The starting design was a 67-residue minibinder that laid its three helices against a helical face of the pEK499-p136 HEPN domain-containing protein from Gammaproteobacteria. All structures and binding changes described here were predicted by computer, and none was measured in the lab.

Target sequence: MLDRKIAADLYLDLLVPWETKIKPLDPKGNFDLRAKAFIEFKRTNDLQFKVEKTGADSDLAISGLLACEPKAEQILIVAKGDNSGARSLWRHARNSVAHSHVDKVKIKNKYFIVFSASNKNKKLLYARIQASKLKEFIAAMKSTVKNV

Starting design: QFVFNANLSDSEDLQLAKDFLQAYLIEEGKDPSKVDEKEVKEIADILKKNGDVAIALQKFLQDFRSQ

Computed backbone of the complex, before any changes:
């Protein structure tokens, strides 16, 4: 069960900014996963990170990951599709929040927030982020958006 | 038991947005009377345009109130 405070934070920090400021931006030139804070988050958290080209690719990668016990504690697999990887990450994360597909799980005395998004039976996003790192993850996501 | 509605009236959207922001302030240990009316209007507009969000916030408030 997801804490009410965490759910409210996700609405205000992901969903509202997407709807009011980020979604309206021109998809070309305003999104970049090479942002300094995002690169730093990946490095310092040993994030298992992959941007897949299509929903079919992400579905295969996420399904394969979930069939095993991954070694990485923190994971982010996202389908790029016809957008930049950053814009697709924002859109799928927003959809996870809007559809209540965000869960809290406990693994070895640590709590993680798990984001899931799917469309037409294809998994488009799987993110597993340590709960204590959630604000840093959101800040890293915000850094991937220019001109906001 | 409880029915969630994706298509709310303008006044219902405003009230839902206000109730959500008040609940958020309470969760933060802050004064719920300090709701930002600009933010209420922004969220109400989101609710009007996005039925999935309207349902999600109604479910959130039902859970918040049942505590």
């Amino acid at each position: 069960m997801l804490d009410r405070k965490i759910a409210a934070d996700l609405y205000l920090d992901l969903l509202v900014p997407w709807e009011t400021k980020i979604k309206p931006l021109d998809p070309k030139g305003n999104f970049d996963l090479r942002a300094k804070a995002f690169i730093e988050f990946k490095r310092t958290n040993d994030l298992q990170f992959k941007v897949e080209k299509t929903g079919a690719d992400s579905d295969l990668a996420i399904s394969g990951l979930l069939a095993c016990e991954p070694k990485a504690e923190q994971i982010l697999i996202v389908a790029k599709g016809d957008n930049s990887g950053a814009r697709s990450l924002w859109r799928h994360a927003r959809n996870s929040v809007a559809h209540s597909h965000v869960d809290k799980v406990k693994i070895k005395n640590k709590y993680f927030i798990v984001f899931s998004a799917s469309n037409k039976n294809k998994k488009l996003l799987y993110a597993r982020i340590q709960a204590s790192k959630l604000k840093e993850f959101i800040a890293a996501m915000k850094s991937t958006v220019k001109n906001v | 038991q409880f029915v969630f509605n994706a298509n709310l009236s303008d006044s219902e959207d405003l009230q839902l947005a206000k109730d959500f922001l008040q609940a958020y302030l309470i969760e933060e240990g802050k004064d719920p009377s300090k709701v930002d009316e600009k933010e209420v209007k922004e969220i109400a507009d989101i609710l009007k345009k996005n039925g999935d969000v309207a349902i999600a916030l109604q479910k959130f408030l039902q859970d918040f109130r049942s505590q």

On binder helix 1, F20 and Y24 covered the target patch around A8 and L12, while E27 and E28 paired with target R4 and K5. On helix 2, I46 rested against target V16, E19 and T20. Helix 3 ran from D52, beside target R94 and H99, to F60 and F64 at target R4.

Round 1 tried L25K+E27K. Binder L25 had no lasting target contact, and E27 formed a salt bridge with target R4. The variant was predicted to bind worse, so the start remained the incumbent, the best design so far. No reliable bound arrangement emerged. Repulsion between K27 and target R4 and K5 was plausible, but the mutations were not separated.

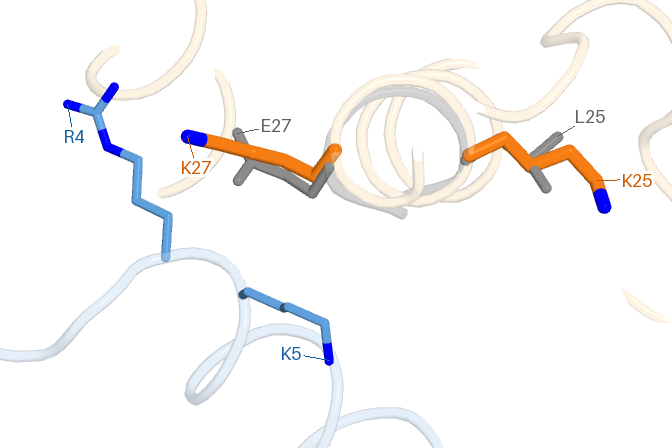
L25K+E27K is shown near target R4 and K5, with old side chains in gray, new ones in orange and target residues in blue. The close-ups each come from a single predicted structure, whose polar contacts are dashed; the text counts only contacts that most of the models share.

Round 2 replaced the same salt-bridging glutamate through E27L. This likely made a far tighter binder, and it became the incumbent. L27 lay against target R4 and K5, suggesting that the hydrocarbon stems of these basic residues suited a nonpolar partner here better than a charged one.

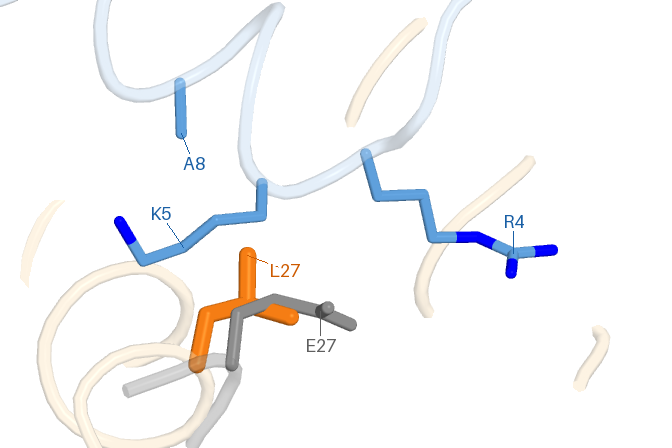
E27L is shown with target R4, K5 and A8.

Round 3 made Y24F, where the tyrosine touched target A8, D9 and L12 and hydrogen-bonded to D9. With this mutation, the design was expected to bind far worse, and Y24 stayed. Phenylalanine still met A8 and L12 but lacked the hydroxyl for D9, which pointed to that hydrogen bond as important.

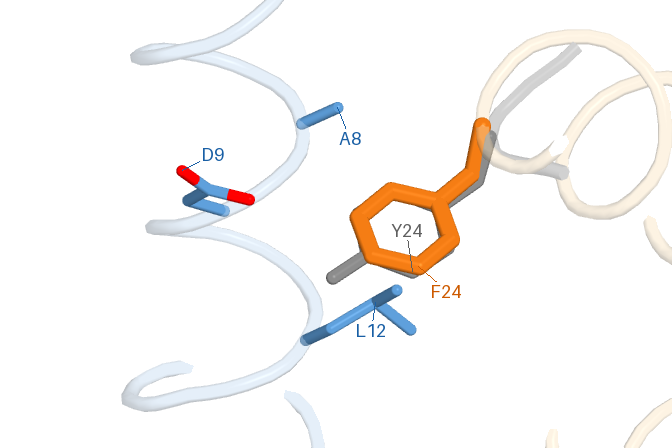
Y24F is shown with target A8, D9 and L12.

Round 4 tested Q67S at the binder's C-terminus, where glutamine leaned on target R4 and hydrogen-bonded to it. Binding was likely to be comparable, and the incumbent stood. Serine only grazed R4, so the terminal contact probably contributed little.

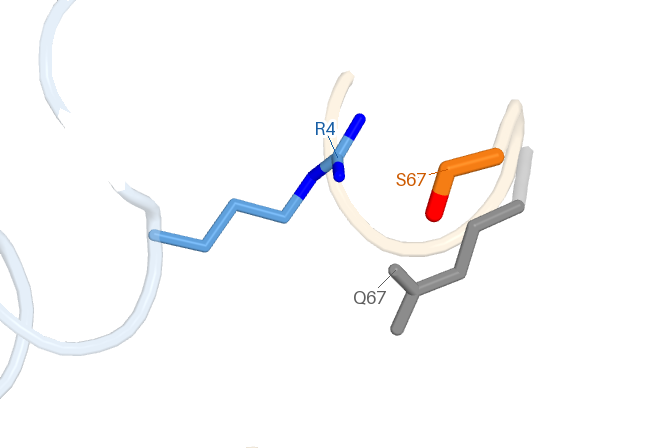
Q67S is shown beside target R4.

Round 5 tried E42T+L57F. On helix 2, E42 touched target T20, and on helix 3, L57 touched target Y11. This variant was predicted to bind better, and both mutations were carried forward. T42 hardly reached T20, while F57 kept the contact with Y11. Pairing aromatic rings may have helped, although neither mutation was tested alone.

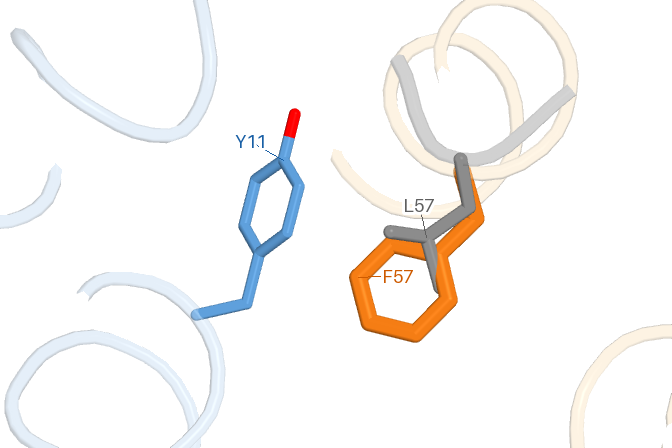
L57F is shown beside target Y11.

Round 6 made F60W on helix 3, where phenylalanine sat against target R4, A7, A8 and Y11. The result was likely a tighter binder and became the incumbent. Tryptophan covered R4, A8 and Y11 and hydrogen-bonded to the backbone of R4. Elsewhere, binder Y24 gained contact with target K5, while binder A56 left Y11 and binder D63 lost a backbone hydrogen bond with R4. The indole probably suited the site by combining a broad ring with an NH donor.

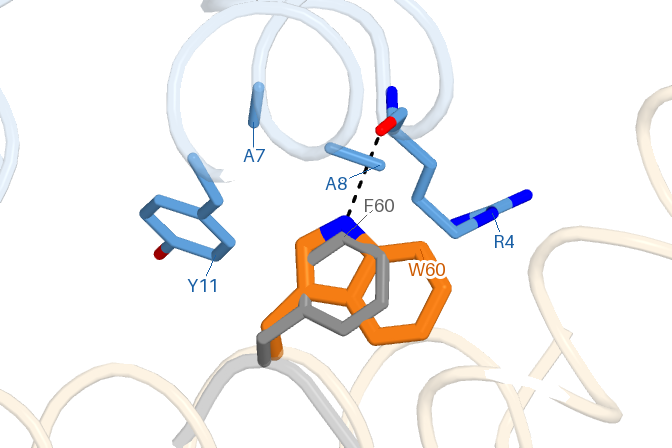
F60W is shown with target R4, A7, A8 and Y11.

Round 7 tested F20Y, adding a hydroxyl to the ring nestled among target A8, Y11 and L12. The design was then expected to bind far worse, and F20 was kept. Tyrosine retained only A8. Binder A56 regained Y11, but W60 lost it, and binder D52 lost its salt bridge to target R94. A snug nonpolar site apparently could not take the hydroxyl without shifting the interface.

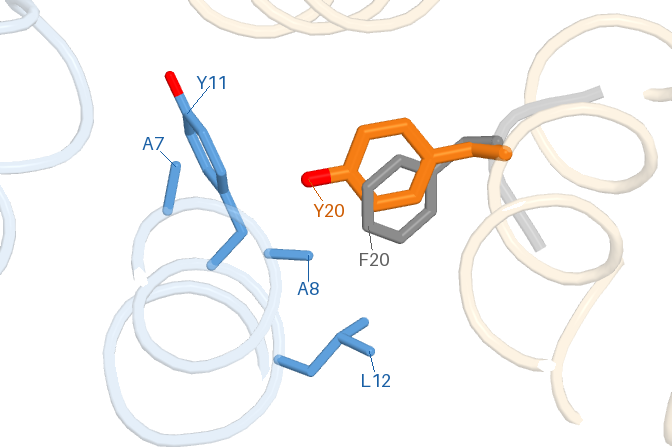
F20Y is shown with target A7, A8, Y11 and L12.

Round 8 made Y24E, replacing the tyrosine that lay on target K5, A8 and L12 and bonded to D9. Binding was likely to be poorer, and the mutation was dropped. Glutamate packed only against L12 and brought a negative charge close to D9. As with Y24F, losing the bond to D9 probably mattered, here alongside repulsion and reduced packing.

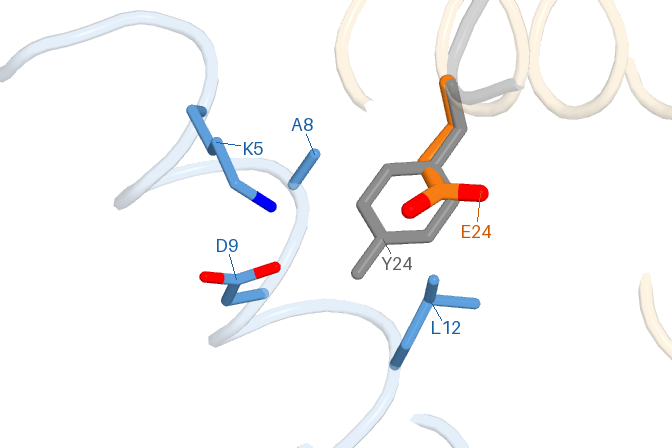
Y24E is shown with target K5, A8, D9 and L12.

Round 9 tried V53F on helix 3, where valine touched target L15. The variant was predicted to bind worse, so valine stayed. Phenylalanine reached target E19, R94 and A98 as well as L15. The added contacts did not explain the loss, though a bulky ring may have crowded the charged side chains.

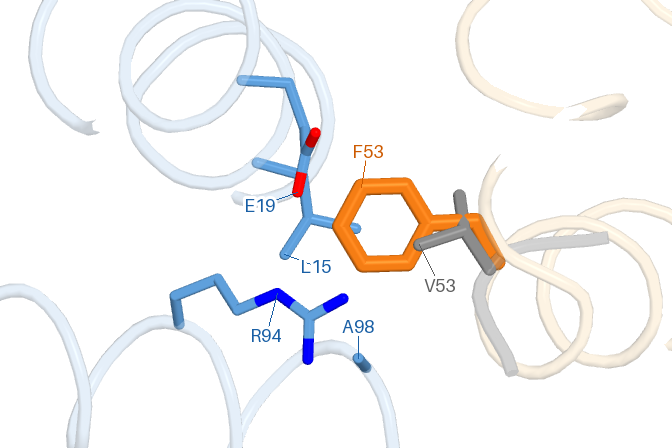
V53F is shown with target L15, E19, R94 and A98.

Round 10 tested D63S, at an aspartate that rested on target R4 and formed a salt bridge with it. This likely made the binder neither tighter nor looser, and it was not adopted. Serine scarcely met R4, and binder L27 also lost touch with that arginine. The salt bridge seemed dispensable.

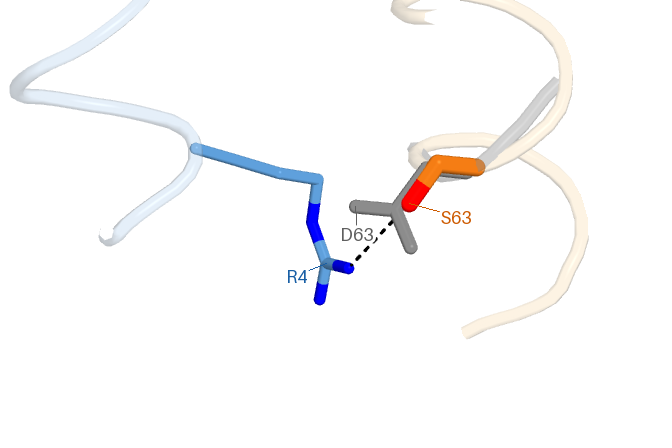
D63S is shown beside target R4.

Round 11 made D52Q. The aspartate formed a salt bridge with target R94 and both touched and hydrogen-bonded to target H99. The mutant was expected to bind about equally well, and D52 remained. Glutamine kept the H99 interactions without the bridge. Binder V53 gained target A98, while binder I46 lost target T20 and binder N50 lost its bond to target E19. A charge at position 52 appeared optional.

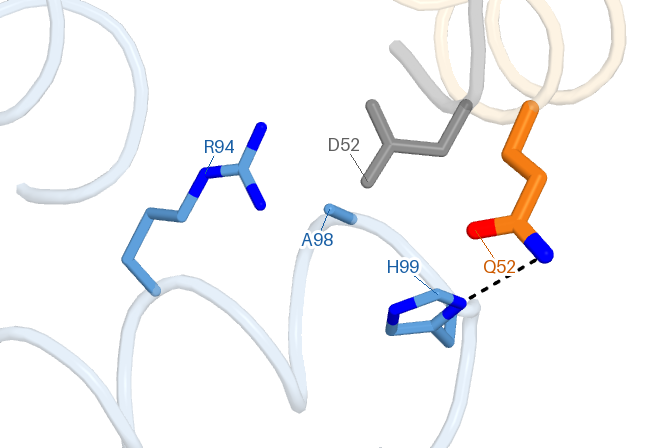
D52Q is shown with target R94, A98 and H99.

Round 12 tried E28D, shortening a side chain that lay against target K5. Binding was likely to be comparable, leaving the incumbent in place. Aspartate kept that contact and formed a salt bridge with K5, perhaps worth little because water competes for such charges.

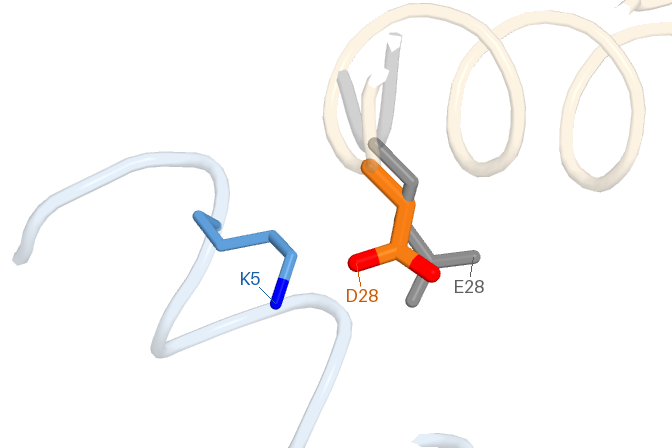
E28D is shown beside target K5.

Round 13 tested L47F at a helix 2 position with no consistent target contact. The variant was predicted to bind about the same and was set aside. Phenylalanine also stayed clear of the target, which probably explained the result, although binder A56 gained a backbone hydrogen bond with target Y11.

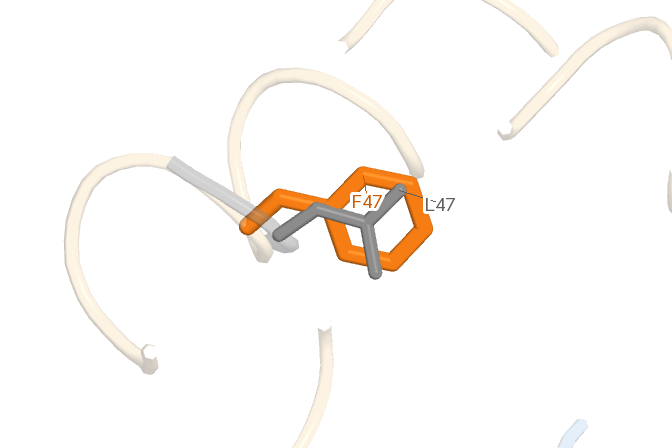
L47F is shown with no target residue close enough to draw.

Round 14 made D52E, lengthening the acid that engaged target R94 and H99. This likely left binding neither tighter nor looser, and aspartate was retained. Glutamate held the R94 bridge and touched target A98 and H99, but lost the hydrogen bond to H99. Together with D52Q, this suggested that either polar interaction could be spared while the other remained.

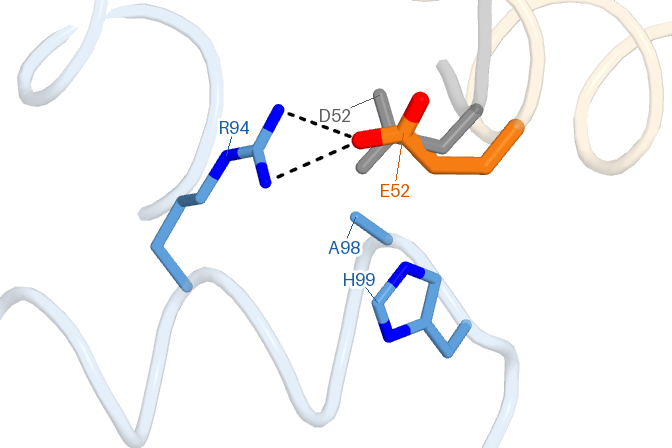
D52E is shown with target R94, A98 and H99.

Round 15 tried F20A+W60Y. Binder F20 sat among target A8, Y11 and L12, while W60 covered target R4, A8 and Y11 and bonded to the R4 backbone. With both changed, the design was expected to bind far worse, and the incumbent stood. The binder could not be placed with confidence. Shrinking both residues presumably hollowed out the central packing, but their shares of the loss were unknown.

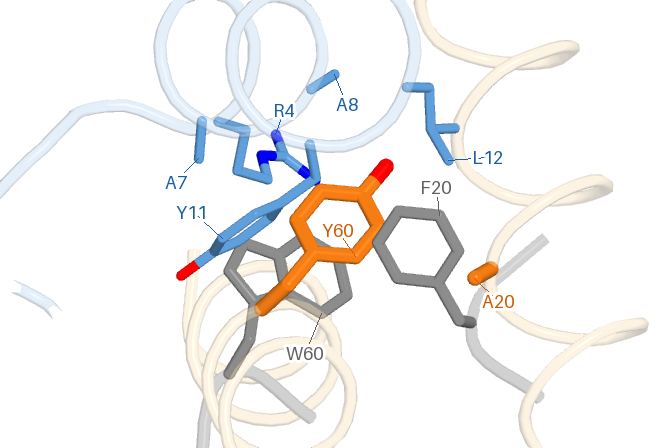
F20A+W60Y is shown with target R4, A7, A8, Y11 and L12.

Round 16 tested W60Q, removing the same indole from target R4, A8 and Y11. Binding was likely to be far poorer, so tryptophan stayed. Glutamine touched only Y11 and made no backbone bond. Helix 1 contacts changed too: F20 lost target A8, Y24 and L27 lost target K5, L21 met target L12, and E28 bridged to K5 while nearing the like charge of target D9. A flexible polar side chain apparently could not stand in for a broad ring.

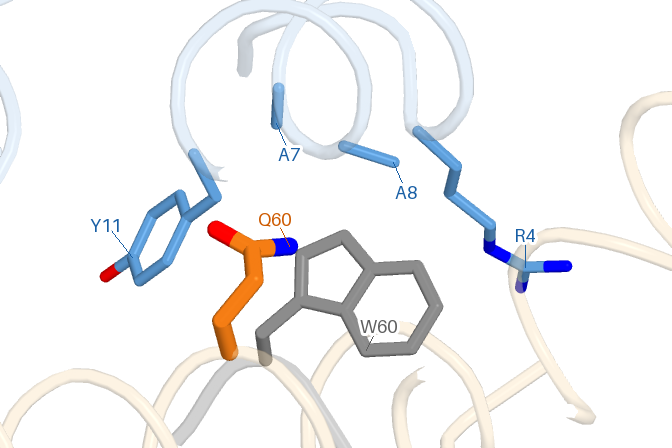
W60Q is shown with target R4, A7, A8 and Y11.

Round 17 made E28Y, at the glutamate resting on target K5. The variant was predicted to bind about the same and was not kept. Tyrosine touched target K5 and D9 and hydrogen-bonded to D9, while binder Y24 lost K5. The gains and the loss may have offset each other.

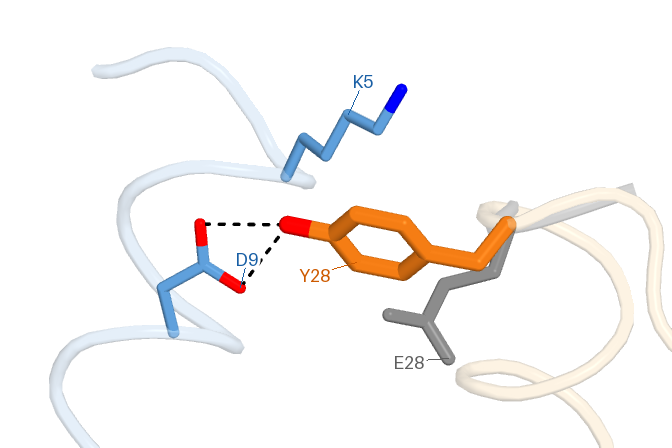
E28Y is shown with target K5 and D9.

The best design overall carried E27L+E42T+L57F+F60W. It was predicted to bind far better than the start, with a confidently modelled interface.

Final design: QFVFNANLSDSEDLQLAKDFLQAYLILEGKDPSKVDEKEVKTIADILKKNGDVAIAFQKWLQDFRSQ

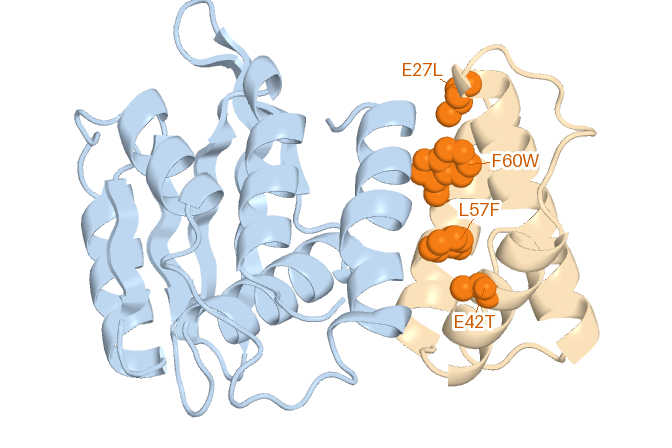
The final complex is shown with the target in pale blue, the binder in pale orange and the side chains changed by E27L+E42T+L57F+F60W as orange spheres.

The predictions favored aromatic and nonpolar cover over the target helix from R4 to L12. On the binder, that meant phenylalanine at 20 for target A8, Y11 and L12, tyrosine at 24 to bond with target D9, leucine at 27 along target R4 and K5, and tryptophan at 60 for packing and a bond to the R4 backbone. Phenylalanine at 57 was favored together with threonine at 42, and valine was preferred to phenylalanine at 53. Binder positions 28, 47, 52, 63 and 67 tolerated the substitutions tried without predicted gain. The predictions argued against adding a hydroxyl at 20, replacing the tyrosine at 24 with a plain ring or an acid, giving up the ring at 60, shrinking 20 and 60 together, or placing lysines at both 25 and 27.